A tryptophan on one of the target's helices is the most distinctive residue of this site, which combines nonpolar side chains with several arginines. The target is an HTH MarR-type domain-containing protein from Alphaproteobacteria, and the binder is an 88-residue minibinder. All structures and binding effects described here are computed, and none is measured.

Target sequence: MEAKTSEQPRRARGCTAMRLRKAARRVTQIYDRHLEATGLTITQYGVLANLLVAGRVAIGGLAEQLLMDPTTLTRNLQPLHRKGLVVIEPDRRDRRVRWVSLSDAGRQTFENARPAWREAQNHVRKLIGDDETAALHDTLDYVLERFAE

Starting binder sequence: MSEREIEREVKKASHRLQDAAARSIRRARRETKDKRERKRIVRKDGRRLKKKYVRKLRRKVGDDEPAIQELKDALSPDALEFLMDLVF

Here is the predicted structure of the unmutated complex.
Amino acid sequence: MEAKTSEQPRRARGCTAMRLRKAARRVTQIYDRHLEATGLTITQYGVLANLLVAGRVAIGGLAEQLLMDPTTLTRNLQPLHRKGLVVIEPDRRDRRVRWVSLSDAGRQTFENARPAWREAQNHVRKLIGDDETAALHDTLDYVLERFAE
Amino acid sequence: MSEREIEREVKKASHRLQDAAARSIRRARRETKDKRERKRIVRKDGRRLKKKYVRKLRRKVGDDEPAIQELKDALSPDALEFLMDLVF
């Protein structure tokens, strides 16, 4: 209960990158476990969701939107394409450009997986609390905004 | 109306609601570069669209509250924020 005589900003210790990587790995495991029966990983679910909104998009543009390495995106697209969940077509004028879109089957799979995704959302909130989840989202939004500058 | 018919109507309404939300997101992206304003526009549209499609579904299936809730879940606040996070 002592009054402060001076105040300095708290300096965070440790490695920010490692903290984020460990948190991302743990939360990914939670989502992937919930999504297992759907045949999708959280990364693949995000790809389908992006295509639902963006429509037909070049692979490079999709990678940029997802902040994902294009090689990693291509690896995640292969199973989706094999299952008929996405359509991949070369551009008519520049065959080095490939376009990706959501198929009817992909849309159905995405919609069918939504309850499992919602359960993953609920699981995270139960583990860390509603207020803490909201604060985490606010902090991550701020961080992403600052890193894009 | 049979349970199977209700399920088909919920599916159709959900598809239309999600398509409308996707159009709202794409429009907001074109109209402004300000992420906060984009989200404000899409949240407002989402509430309007959800109300519209719930009303339309209720006319077809009546007061089948499980069916109505399933439609609402297709564009829950969490689902809408997720879609915006991917594109904005």
């Amino acid at each position: 209960m002592e009054a402060k005589t001076s105040e300095q900003p708290r300096r965070a210790r440790g490695c920010t990158a490692m903290r984020l990587r460990k948190a991302a790995r743990r939360v990914t495991q939670i989502y992937d476990r919930h999504l297992e029966a759907t045949g999708l990983t959280i990364t693949q679910y995000g790809v389908l969701a992006n295509l639902l909104v963006a429509g037909r998009v070049a692979i490079g543009g999709l990678a940029e939107q997802l902040l994902m390495d294009p090689t990693t995106l291509t690896r995640n697209l292969q199973p989706l394409h094999r299952k008929g969940l996405v359509v991949i077509e070369p551009d008519r004028r520049d065959r080095r450009v490939r376009w990706v879109s959501l198929s009817d089957a992909g849309r159905q799979t995405f919609e069918n997986a939504r309850p499992a995704w919602r359960e993953a959302q609920n699981h995270v909130r139960k583990l860390i609390g509603d207020d803490e989840t909201a604060a985490l989202h606010d902090t991550l939004d701020y961080v992403l905004e600052r890193f894009a500058e | 109306m049979s349970e199977r018919e209700i399920e088909r109507e919920v599916k159709k309404a959900s598809h239309r609601l999600q398509d409308a939300a996707a159009r709202s997101i794409r429009r907001a992206r074109r109209e402004t570069k300000d992420k906060r304003e984009r989200k404000r526009i899409v949240r407002k549209d989402g509430r309007r669209l959800k109300k519209k499609y719930v009303r339309k579904l209720r006319r077809k299936v009546g007061d089948d509250e499980p069916a109505i809730q399933e439609l609402k879940d297709a564009l829950s606040p969490d689902a809408l924020e997720f879609l915006m996070d991917l594109v904005f």

The starting binder meets the target mainly through its first and fourth helices. Each variant is made from, and compared with, the working design, meaning the best design up to that point. Substitutions always refer to the binder.

## Variant 1: His15Arg

His15Arg is predicted to make the binder hold the target more tightly. In helix 1, histidine rests against target Arg107 and Glu111, with a backbone hydrogen bond to the first and a hydrogen bond to the second. Arginine keeps the packing and backbone bond and forms a salt bridge with Glu111, which probably outweighs the nearby positive charge of Arg107. The substitution is carried forward.

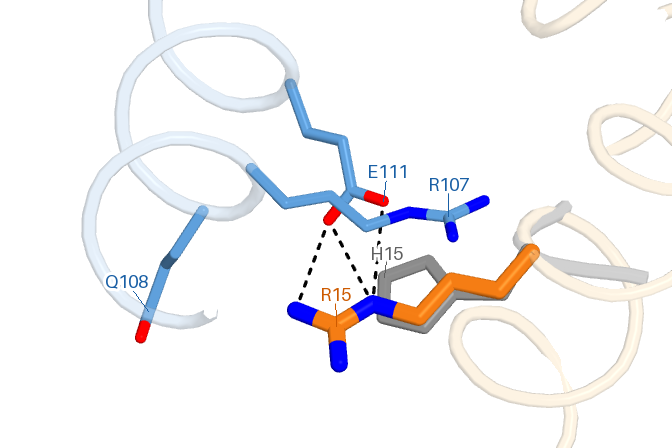
His15Arg is shown with the old side chain in gray, the new one in orange, and target Arg107, Gln108 and Glu111 in blue. Dashes in these pictures mark polar contacts in a single prediction; the text goes by what most predictions agree on, which may be fewer bonds.

## Variant 2: Ile25Phe + Leu86Met

With Ile25Phe + Leu86Met in place, predicted binding falls. Phenylalanine, like isoleucine, meets target Val53. In helix 4, methionine retains target Ala49 and reaches Tyr45, but gives up leucine's contacts with Gly46 and Asn50. The binder shifts, and its Arg15 switches salt-bridge partners from target Glu111 to Asp104. Neither substitution can be blamed alone.

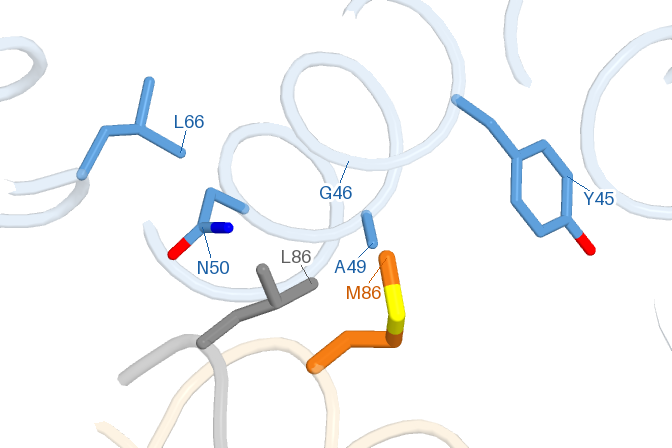
Leu86Met is shown with target Tyr45, Gly46, Ala49 and Asn50.

## Variant 3: Asp73Gly

When Asp73Gly is introduced, the modelled complex is weaker. The helix 3 aspartate lies against target Arg118, whereas glycine offers only a backbone hydrogen bond to it. Losing both packing and a negative charge beside an arginine may account for the decline.

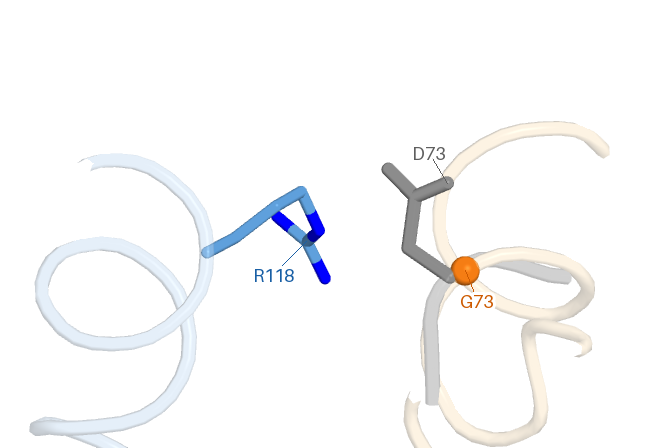
Asp73Gly is shown beside target Arg118.

## Variant 4: Arg15Asp

The Arg15Asp variant is expected to bind far more weakly than the working design. The packing and bonds to target Arg107 and Glu111 disappear, and a negative charge now sits near Glu111. The order of arginine, then histidine, then aspartate suggests that this glutamate sets the charge preference.

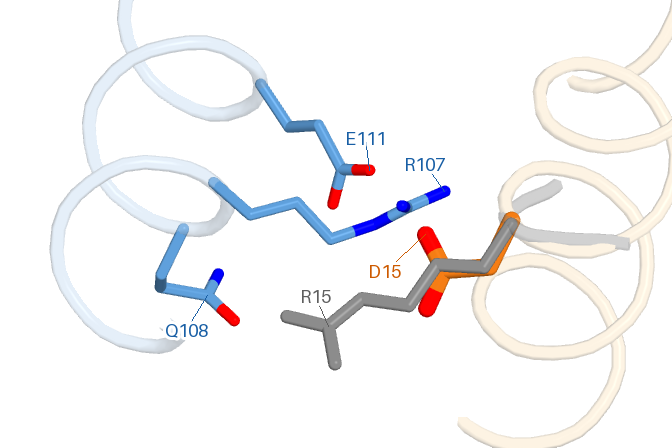
Arg15Asp is shown with target Arg107, Gln108 and Glu111.

## Variant 5: Asp78Ile + Phe82Trp

Here Asp78Ile + Phe82Trp is evaluated, and the result is a much looser binder by prediction. In helix 4, aspartate lies against target Trp117 and pairs with Arg125, while isoleucine only grazes Arg114 and Arg118. The new tryptophan keeps phenylalanine's contacts with target Tyr45 and Trp117, exchanges Ala49 for Phe110 and Arg114, and hydrogen-bonds to Tyr45. Binder Arg15 also loses its hold on target Glu111. The added aromatic packing apparently cannot offset the losses, although the two substitutions are not separated.

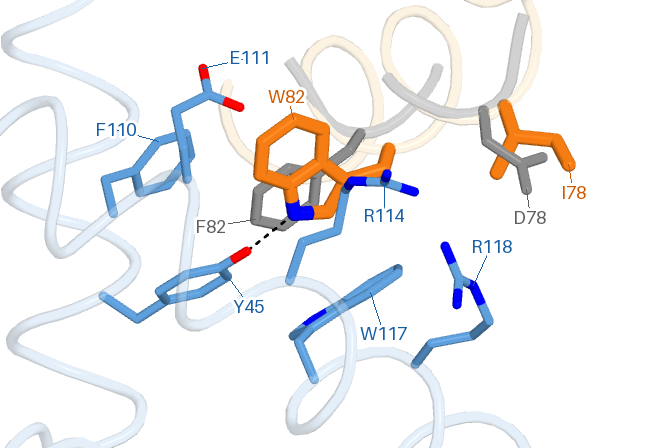
Asp78Ile + Phe82Trp is shown near target Tyr45, Phe110, Arg114 and Trp117, with the old binder overlaid on the new pose.

## Variant 6: Phe82Tyr

Phe82Tyr loosens the binder's predicted hold on the target. Both rings sit against target Tyr45, Ala49 and Trp117. Elsewhere, binder Gln18 gains a hydrogen bond to target Arg114, and binder Leu86 loses its packing against target Asn50. These changes explain little, though the added hydroxyl may be costly in mostly nonpolar surroundings.

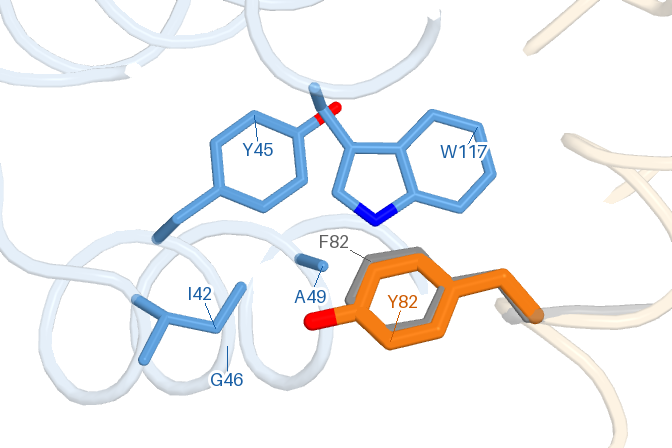
Phe82Tyr is shown among target Tyr45, Ala49 and Trp117.

## Variant 7: Asp73Thr

With Asp73Thr in place, computed binding drops. Threonine only brushes target Arg114 and Arg118, losing aspartate's packing against the latter. Binder Arg15 sheds some contacts with target Arg107 and Glu111 and pairs with Asp104. As with glycine, a neutral residue seems to suit this basic patch less well.

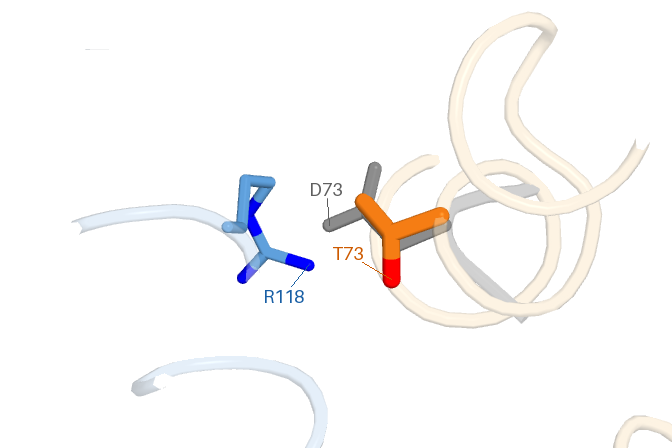
Asp73Thr is shown beside target Arg118.

## Variant 8: Gln18His

When Gln18His is introduced, the predicted complex weakens. The helix 1 glutamine makes only glancing contacts, whereas histidine settles against target Leu52 and hydrogen-bonds to Arg114. However, binder Arg15 loses its backbone bond to target Arg107 and its packing against Glu111, and binder Leu83 leaves target Ala49. The local gain seems to cost more useful contacts elsewhere.

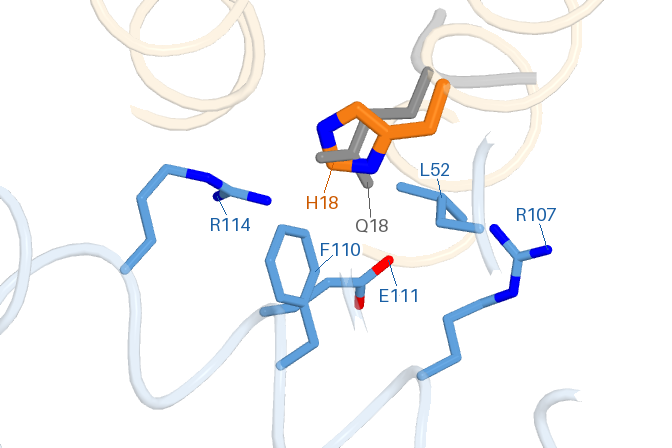
Gln18His is shown with target Leu52, Arg107, Glu111 and Arg114.

## Variant 9: Arg29Phe

The Arg29Phe variant is expected to bind about as well as the working design. The helix 1 arginine only skims target Gln65, and phenylalanine finds no lasting partner, so the position appears peripheral. The substitution is not kept.

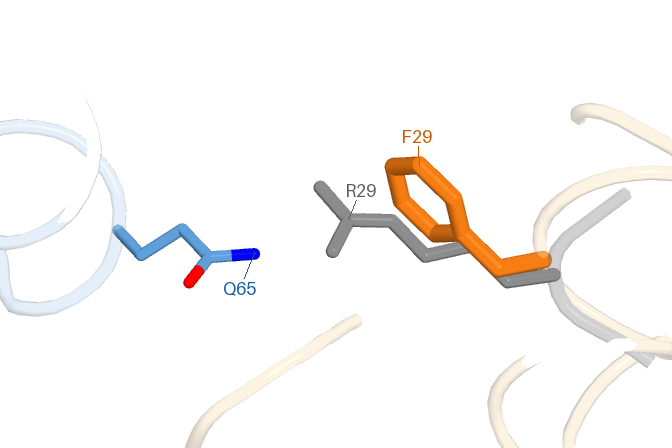
Arg29Phe is shown with target Gln65.

## Variant 10: Asp78Ser

The substitution evaluated is Asp78Ser, and it yields a far looser binder in the model. Serine loses aspartate's packing against target Trp117 and its salt bridge to Arg125, with no stable contact in return. Binder Arg15 also loses its salt bridge to target Glu111, suggesting that position 78 helps seat the wider interface.

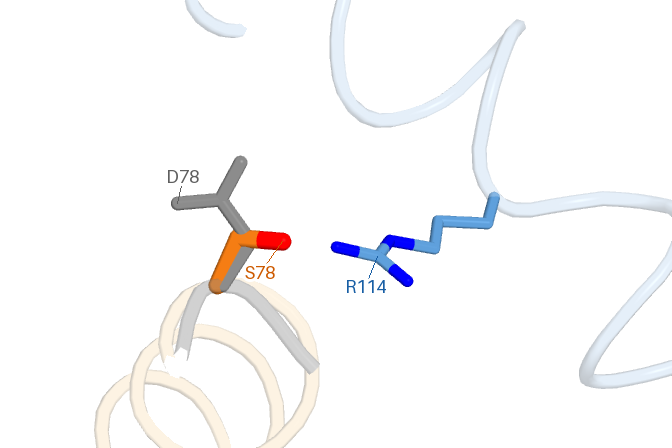
Asp78Ser is shown with target Arg114, with the old binder overlaid on the new pose.

## Variant 11: Leu86Tyr

Leu86Tyr reduces the binder's computed affinity. Tyrosine retains the contact with target Gly46 and the backbone bond to Asn50, but trades packing against Ala49 and Asn50 for Leu66. The rigid ring may fit this surface less well than an aliphatic chain.

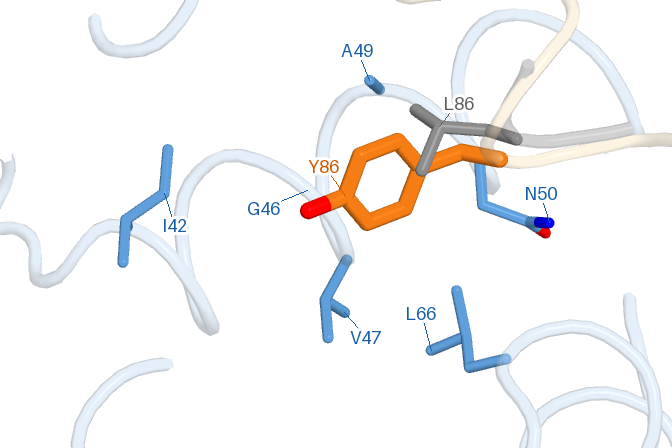
Leu86Tyr is shown with target Gly46, Ala49, Asn50 and Leu66.

## Variant 12: Asp78Gly

With Asp78Gly in place, predicted binding falls steeply. Glycine scarcely reaches target Trp117 and cannot form a salt bridge with Arg125. Binder Arg15 moves from target Glu111 to Asp104, and binder Leu86 loses its backbone bond to target Asn50. Glycine may also loosen the helix, but the similar result with serine points to the missing carboxylate.

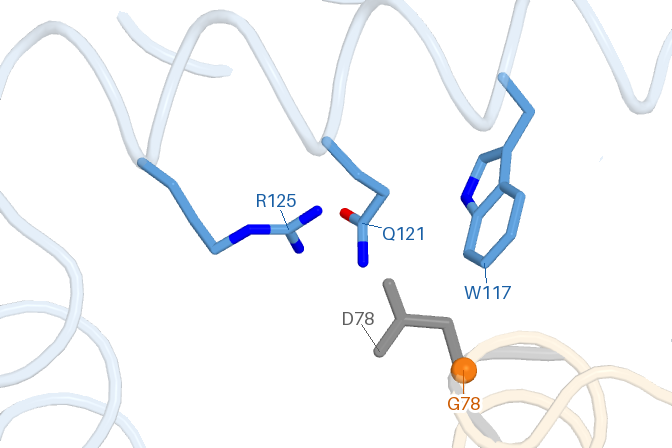
Asp78Gly is shown with target Trp117, Gln121 and Arg125.

## Variant 13: Asp78Glu

When Asp78Glu is introduced, the modelled complex is weaker. Glutamate stays against target Trp117 but lacks the salt bridge to Arg125, and binder Arg15 again loses contacts. The penalty is smaller than with serine or glycine, suggesting that charge and packing help but aspartate's shorter length also matters. The working design still carries only His15Arg.

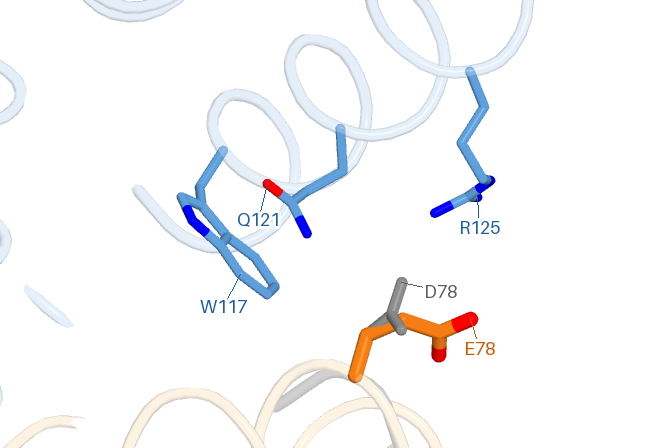
Asp78Glu is shown with target Trp117, Gln121 and Arg125.

## Variant 14: Ala79Met

The Ala79Met variant is expected to bind more strongly than the working design. The helix 4 alanine hardly reaches target Trp117, whereas methionine lies against Phe110, Arg114 and Trp117. Neighbouring binder Asp78 gains a hydrogen bond to target Gln121. The flexible, nonpolar chain probably fills space that alanine leaves empty, and it is carried forward.

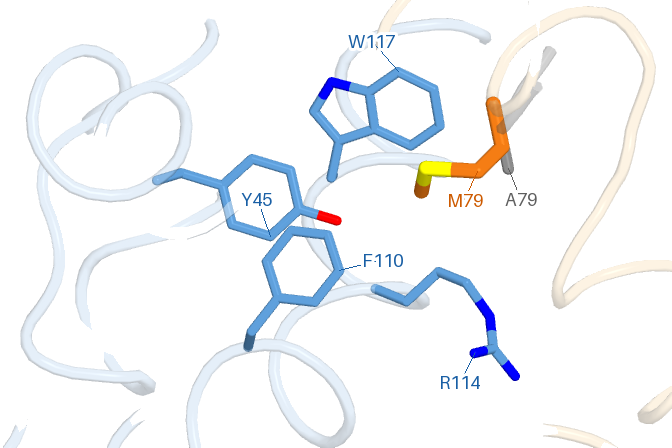
Ala79Met is shown among target Tyr45, Phe110, Arg114 and Trp117.

## Variant 15: Met79Lys

Here Met79Lys is evaluated, and the binder is predicted to be far looser than the working design. Lysine loses target Phe110 and Trp117, keeping only Arg114. The binder shifts, and its Lys11 and Arg15 lose hydrogen bonds to target Gln108 and Arg107, respectively. Lysine resembles methionine in length, so the likely problem is a positive charge in a nonpolar patch beside an arginine.

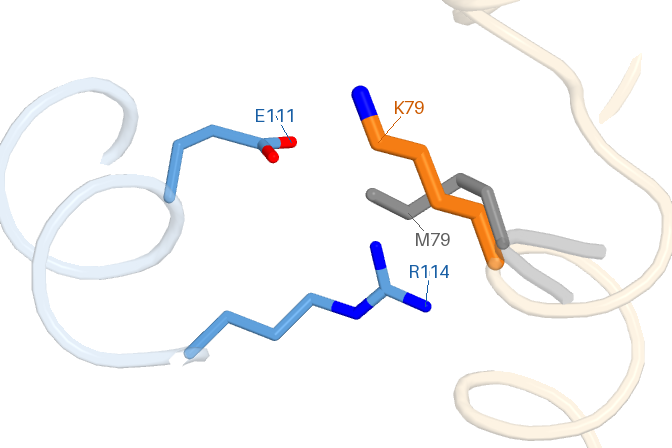
Met79Lys is shown with target Glu111 and Arg114, with the old binder overlaid on the new pose.

## Variant 16: Gln18Leu + Leu86Met

Gln18Leu + Leu86Met tightens the binder's predicted hold on the target. Leucine at position 18, like glutamine, makes only marginal contact. Methionine at position 86 exchanges target Ala49 for Gly46 while keeping the packing and backbone bond to Asn50, and binder Phe82 also gains target Gly46. Both substitutions are kept, and neither can be credited alone. The opposite outcome of Variant 2 suggests that the value of Leu86Met depends on the accompanying sequence, or that its partners drive the results.

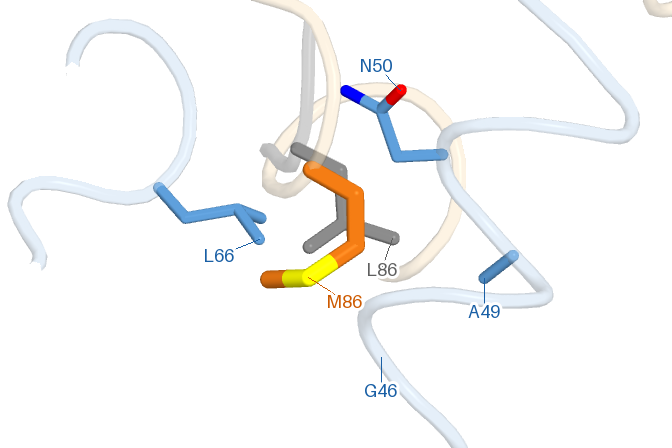
Leu86Met is shown with target Gly46, Ala49, Asn50 and Leu66.

## Final design

The best design overall carries His15Arg + Gln18Leu + Ala79Met + Leu86Met. It is predicted to bind far better than the starting binder, and its interface is modelled with confidence.

Final binder sequence: MSEREIEREVKKASRRLLDAAARSIRRARRETKDKRERKRIVRKDGRRLKKKYVRKLRRKVGDDEPAIQELKDALSPDMLEFLMDMVF

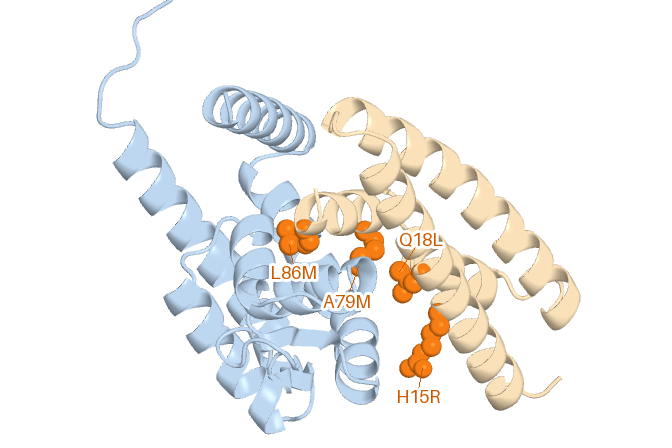
The final complex is shown with the target in pale blue, the binder in pale orange, and side chains that differ from the start as orange spheres.

## What the target wants from a binder

The predictions favor a nonpolar face on binder helix 4. Methionine at position 79 covers target Phe110, Arg114 and Trp117, and phenylalanine at 82 meets target Tyr45, Gly46, Ala49 and Trp117. A nonaromatic, nonpolar chain at 86 suits target Gly46 and Asn50. Binder Ala22, Ile25, Leu83 and Val87 surround target Val53, although none is varied alone.

Around this core, the predictions favor matched charges: arginine at binder position 15 for target Glu111, aspartate at 73 for target Arg118, and especially aspartate at 78 for target Arg125, where even glutamate falls short. In the binder, they disfavor a negative charge at 15, a positive charge at 79, neutral replacements at 73 or 78, and tyrosine at 82 or 86. They also disfavor new contacts that come at the expense of established ones, as with histidine at 18.